Nanobody substitutions against a NifU-like domain

A methionine, with its long, flexible, nonpolar side chain, sits on a helix in the middle of this site on a NifU-like domain protein from Pseudonocardiaceae. It is flanked by other helical residues and a cysteine-bearing loop. No experimental measurements were involved: all structures and binding effects here are computational predictions.

Target: MTIDHTALEGLRAGLEADDYSMEVTEAGDRLEIRISAGPDACADCLVPKDMMRSVLHSALGVPEEQIDINYPDETLEPGGR

Starting nanobody: EVQLAESGGGLVEPGGSLRLSCAASGRIFSISVMGWGRQAPGKQRELVATIDSGGSTYYVDSVKGRFTISRDNAKNTVYLQMNSLKPEDTAVYYCNAKAWDYDGDFLNSWGQGTQVTVSS

This is the structural model for those sequences.
């Protein structure tokens, strides 16, 4: 797939402002997003995954159902967050 | 750039209510998510409530049933109705917006904060 790298870097910069880093991997028609928390990151400042998928879709045009997200703490989140 | 202006904070007794407002302004093309975080003294900021452009909401468990987030997309404004306030709700409340400007840049912006103090 072709993604807008300028939009991607904007997203990365916005996350880095809250001390999160983002790794992006294209796997066929899927987009894999891994978000890691730095030592100063707000522990509970990440929006639910469904909202993050909406942001990524708006930025990159990738359908939300083709976006996989890994948050730093995958436990205890409500379903679909 | 995006500017966020919070208002509505103050001092209130336990059990009381406050309504926070936050207006986003600037060269905004669209706002995907708006929300509120809070930071109590000596603690990290935590997300309190969010609302996306379609009206879907999220609340942290400690405020669920007491706080209601709403959004006026025509005014780029988000509201937080805080009922049944407790001393543990005391914090600086920050507005957050995840938005796109007219240049296609993604903006993850926080406001200056408004103080909420719940004390007898």
């Amino acid at each position: 797939m072709t993604i807008d790298h300028t939009a991607l870097e904007g997203l990365r910069a916005g996350l880095e402002a809250d001390d999160y880093s983002m790794e992006v991997t294209e796997a066929g028609d899927r987009l894999e997003i891994r978000i890691s928390a730095g030592p100063d990151a707000c522990a509970d400042c990440l929006v639910p995954k469904d909202m993050m998928r909406s942001v990524l879709h708006s930025a990159l045009g990738v359908p939300e159902e083709q976006i996989d997200i890994n948050y730093p703490d995958e436990t205890l989140e409500p379903g679909g967050r | 750039e995006v500017q966020l202006a919070e208002s509505g904070g103050g001092l209130v007794e336990p059990g009381g209510s406050l309504r926070l407002s936050c207006a986003a302004s600037g060269r905004i093309f669209s706002i995907s998510v708006m929300g509120w975080g809070r930071q109590a003294p000596g603690k990290q900021r935590e997300l309190v409530a969010t609302i996306d452009s379609g009206g879907s909401t999220y609340y942290v468990d400690s405020v669920k049933g007491r706080f209601t987030i709403s959004r006026d997309n025509a005014k780029n404004t988000v509201y937080l109705q805080m009922n049944s306030l407790k001393p543990e709700d005391t914090a600086v409340y920050y507005c957050n917006a995840k938005a796109w400007d007219y240049d296609g840049d993604f903006l993850n912006s926080w406001g200056q904060g408004t103080q909420v103090t719940v004390s007898s």

Numbering is sequential along each chain, and substitutions always refer to the nanobody. Each mutant was compared with the parent, the best design up to that point. Initially, the nanobody's CDR2 lay by the target methionine, M51, while W100 and F106 of CDR3 covered target L11 and its neighbors. Framework residues met the target loop around C45.

Y58F+N108Q was predicted to impair binding. In the parent, CDR2 residue Y58 rested on target P48, and CDR3 residue N108 hydrogen-bonded to target D18 and the G14 backbone. The mutant could not be placed reliably, so the costs of removing a hydroxyl and lengthening an amide remained unresolved.

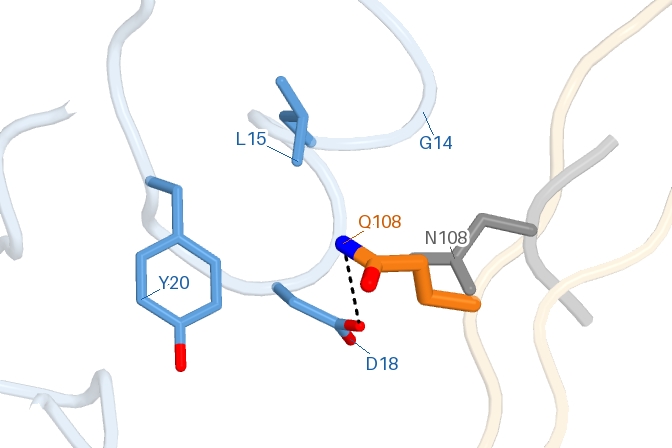
N108Q near target G14, L15, D18 and Y20, with the old side chain gray, the new one orange and target residues blue. Only one of the repeated predictions is pictured each time, with dashes for its possible hydrogen bonds; the text counts only contacts that most of the models share.

S32R+S56T+Y58R underperformed in silico and gave no dependable pose. S32 in CDR1 had grazed target V55 and S58, and S56 in CDR2 had grazed M51. Long, positive arginines may have fitted poorly there or in place of the ring on target P48.

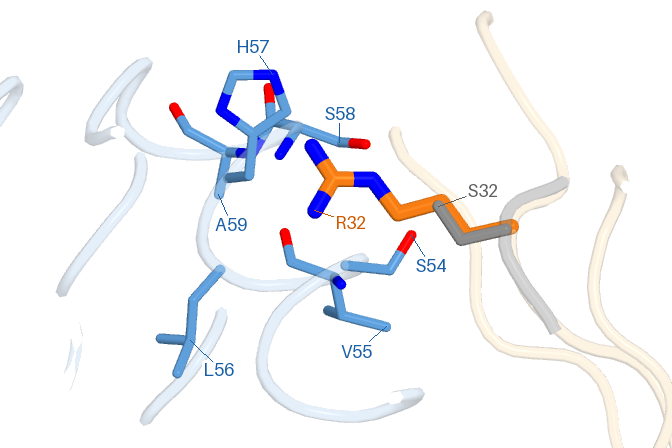
S32R, laid onto the parent's pose, near target S54, V55 and S58.

With V33Y+I51M+F106E, predicted binding was weaker, and the pose was uncertain. V33 in CDR1 and I51 in CDR2 had made only light contacts, but F106 had packed against target G10, L11 and V55. Burying a charge on such a nonpolar patch is usually costly, making glutamate a plausible culprit.

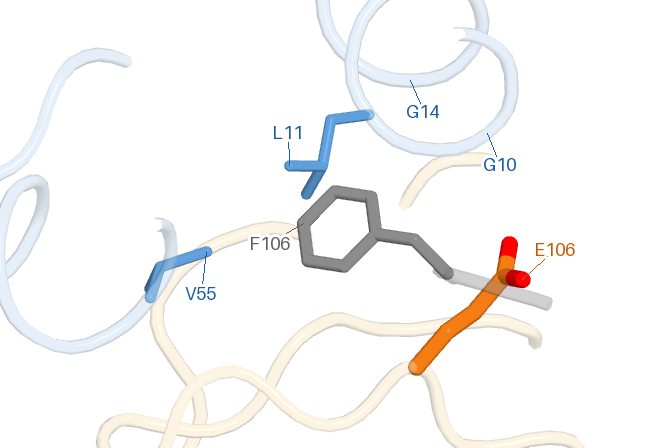
F106E beside target G10, L11, G14 and V55.

The predicted effect of T50S+D52H+Y58L, all in CDR2, was negative. T50 had packed on target M51, with D52 at its fringe. Serine removed a methyl group and leucine replaced the ring on target P48, perhaps thinning the packing, but no trustworthy pose emerged to confirm this.

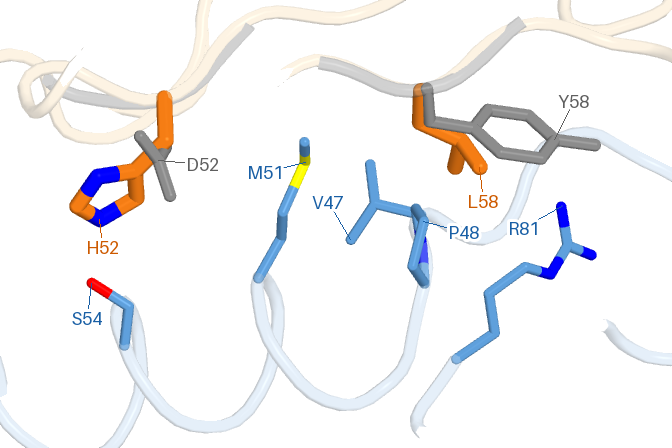
D52H and Y58L, laid onto the parent's pose, near target P48, M51 and S54.

S32D+T50M+T57K was predicted to improve binding greatly and became the parent. D32 now packed on target V55, which serine had only brushed. M50 kept the contact with target M51, and CDR2 position 57 stayed peripheral. Framework R45 gained a salt bridge to target D44, while framework L47 lost its backbone hydrogen bond to that residue. Closer packing at position 32 may have helped, though no substitution was isolated.

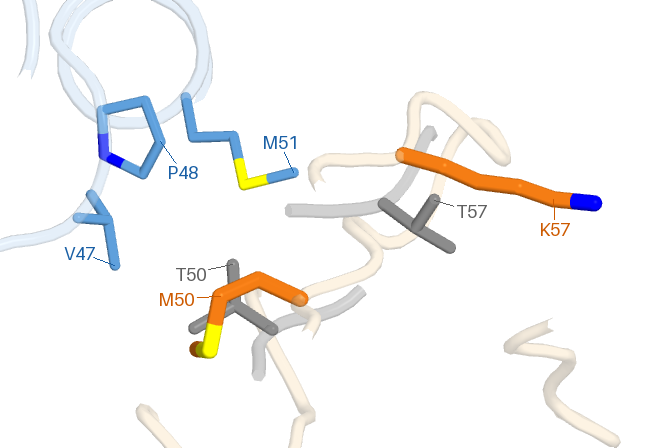
T50M and T57K near target V47, P48 and M51.

M50T+K98L+Y102E outperformed that parent in silico and was carried forward. The restored threonine still packed on target M51, now joined by V33. In CDR3, leucine took over lysine's contact with target V47, plausibly a better match for a nonpolar partner, while position 102 had no lasting contact before or after. The nanobody's L47 hydrogen bond returned and its R45 salt bridge disappeared.

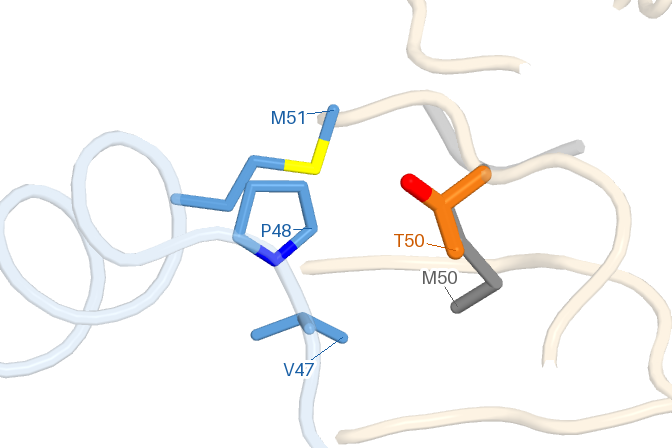
M50T near target V47, P48 and M51.

For D32S+S56A, predicted binding was much weaker. Position 32 slipped back to a glancing contact with target V55, whereas position 56 remained at the edge of M51. This pointed to the aspartate as the more important loss.

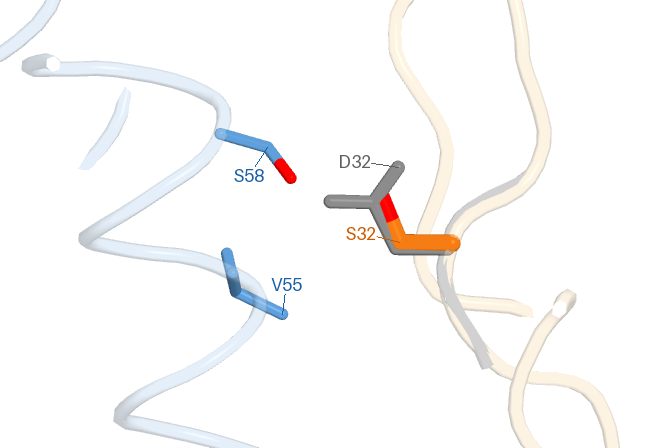
D32S beside target V55 and S58.

V33W+L98Y was predicted to impair binding severely. The parent's valine and leucine had packed on target M51 and V47, respectively. With large rings in their place, no reliable complex was obtained, possibly because of crowding.

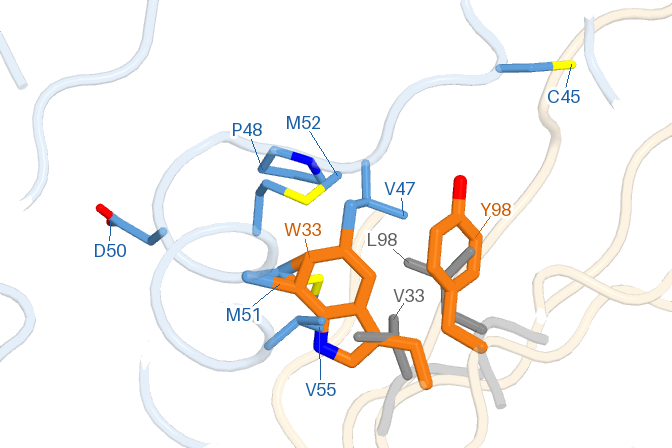
V33W and L98Y near target V47, P48, M51 and V55.

D32S+D52S+L98H also had a strongly negative predicted effect. It shortened the side chains by target V55 and M51 and replaced the leucine on V47 with a more polar ring. The pose was unresolved, and any of these changes could have contributed.

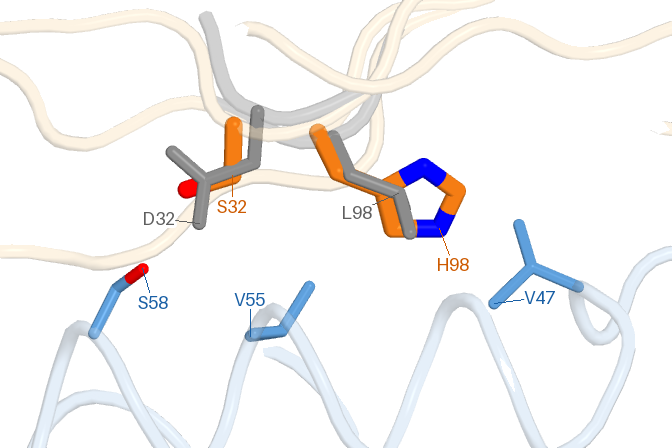
D32S and L98H near target V47, V55 and S58.

Predicted binding fell sharply with V33Y+W100V+F106I. W100 had spanned target A7, G10, L11 and A59, and F106 had covered L11 and V55. Smaller branched side chains probably could not fill that area, and tyrosine added bulk by target M51, but the model gave no secure placement.

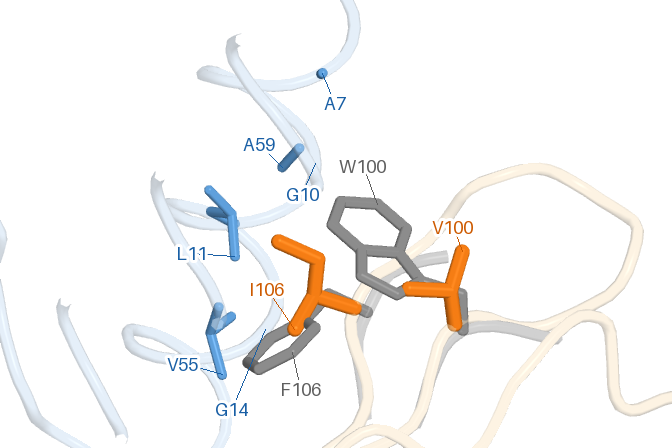
F106I and W100V, laid onto the parent's pose, near target A7, L11, V55 and A59.

I51V+F106Y underperformed by a wide margin in silico. Valine still skimmed target M51, and tyrosine still packed on L11 and V55, so the contacts did not explain the loss. A hydroxyl may be unwelcome on this nonpolar patch, or position 51 may help support CDR2.

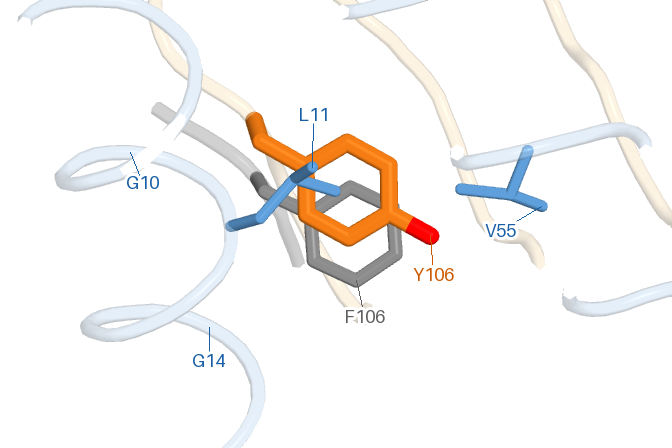
F106Y beside target G10, L11, G14 and V55.

With D32S+V33I+N108Q, predicted binding was greatly reduced. Isoleucine extended its packing from target M51 to V47 and V55, and glutamine kept the hydrogen bond to D18, but serine again loosened the contact with V55. A wider set of contacts at one position did not guarantee a better design.

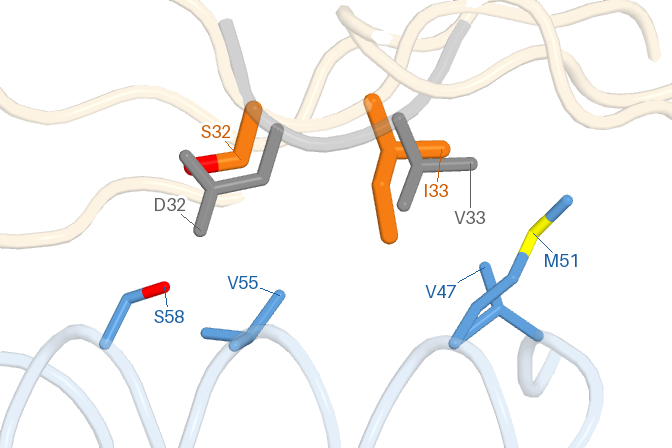
V33I and D32S near target V47, M51, V55 and S58.

K57T+D105N left predicted binding essentially unchanged, and the parent was kept. Position 57 only brushed target M51 with either side chain, and CDR3 position 105 had no steady partner. The earlier large gain therefore probably owed little to the lysine.

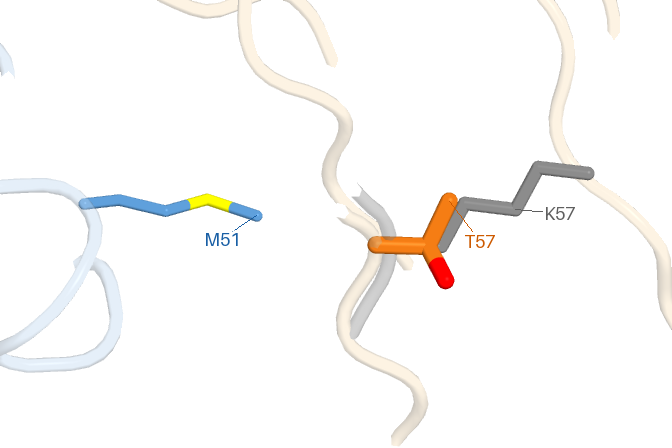
K57T near target M51.

S56Y+F106L+N108Q was predicted to impair binding substantially. Tyrosine packed on target M51, and leucine retained L11 and V55 while adding a backbone hydrogen bond to L11. However, glutamine lost the hydrogen bond to target D18, although framework W110 gained one. Nanobody L47 and L98 also let go of target V47, and W100 of L11, suggesting a poorer overall fit.

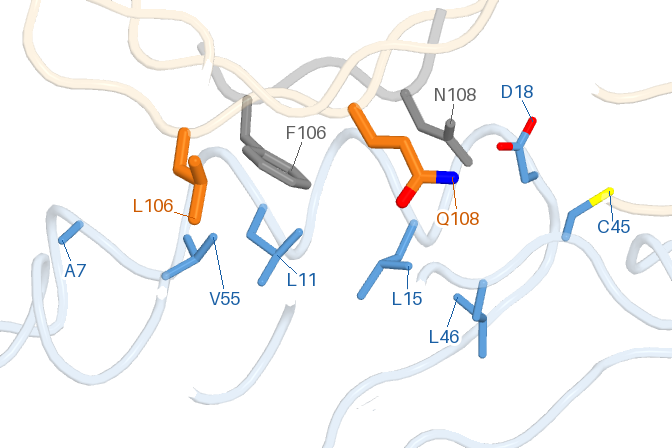
F106L and N108Q near target L11, L15, D18 and V55.

The predicted effect of D32G+T50V+F106G was strongly negative. Valine preserved the packing on target M51, but the glycines, having no side chains, gave up the close contacts with V55 and L11. The likely cost was uncovered nonpolar surface, perhaps with floppier loops.

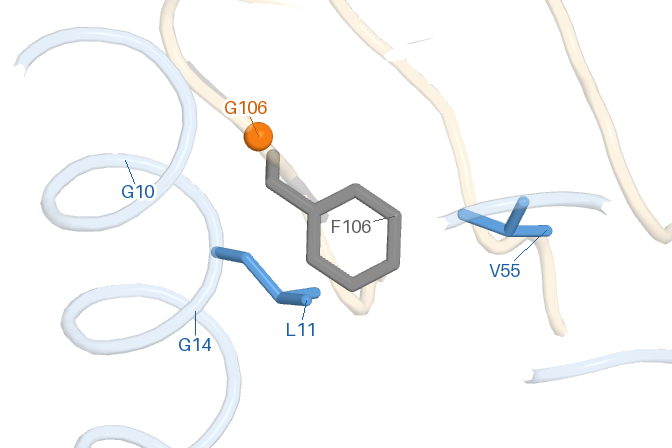
F106G beside target G10, L11, G14 and V55.

I51M+S56G+Y58L gave much weaker predicted binding. Nanobody positions 51 and 56 lost their light touch on target M51, and leucine packed on that methionine instead of P48. The backbone hydrogen bond from nanobody L47 to target D44 also vanished, consistent with a looser hold on the loop.

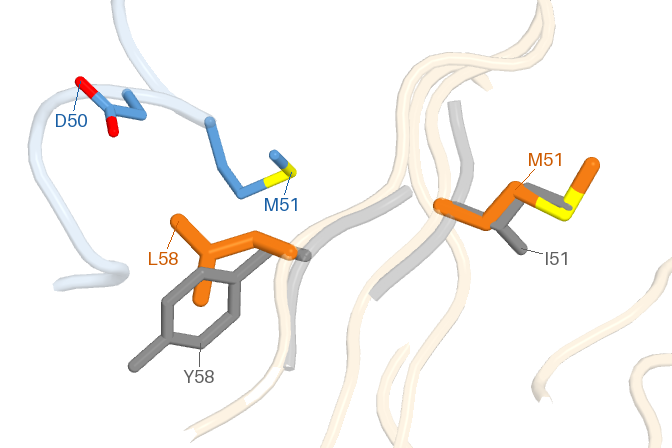
Y58L and I51M near target D50 and M51, with the old binder laid onto the new pose.

Y58D+D105N was predicted to improve binding and replaced the parent. Aspartate kept the contact with target P48 and formed a salt bridge to R81, which the other replacements tried here, lacking a negative charge, could not offer. Nanobody T50 gained packing on P48, and D52 hydrogen-bonded to target S54. Since N105 still had no steady contact and had appeared in a neutral mutant, Y58D was the likelier cause.

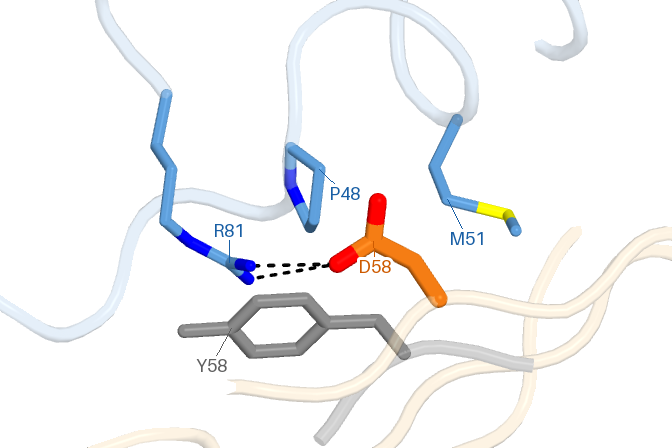
Y58D near target P48, M51 and R81.

That mutant was the best overall, carrying S32D+T57K+Y58D+K98L+Y102E+D105N relative to the start. It had a confidently modelled interface and far stronger predicted binding than the starting nanobody.

Final nanobody: EVQLAESGGGLVEPGGSLRLSCAASGRIFSIDVMGWGRQAPGKQRELVATIDSGGSKDYVDSVKGRFTISRDNAKNTVYLQMNSLKPEDTAVYYCNALAWDEDGNFLNSWGQGTQVTVSS

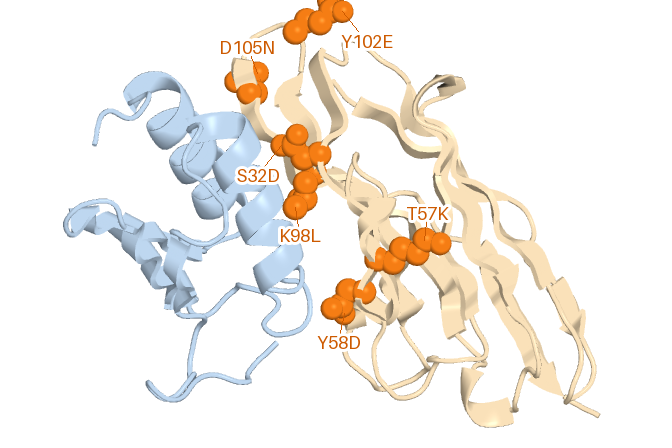
The final complex, with the target pale blue, the nanobody pale orange and side chains that differ from the start as orange spheres.

For this target, the predictions favored a nonpolar center with well-placed polar residues around it. The nanobody's aromatic W100 and F106 covered the helical patch of target A7, G10, L11 and V55. Compact V33 and T50 suited target M51, and aliphatic L98 suited V47, while framework R45, L47 and W110 lay against C45. At the rim, the favored side chains were aspartate at 32 against target V55, aspartate at 52 by S54, aspartate at 58 by P48 and R81, and asparagine at 108 for D18. Positions 57, 102 and 105 contributed little direct contact.

The predictions disfavored mutants that replaced F106, shrank W100 or D32, put large rings at 33 or 98, or lengthened N108. Because substitutions always came in groups, these preferences are inferences from recurring patterns and modelled contacts.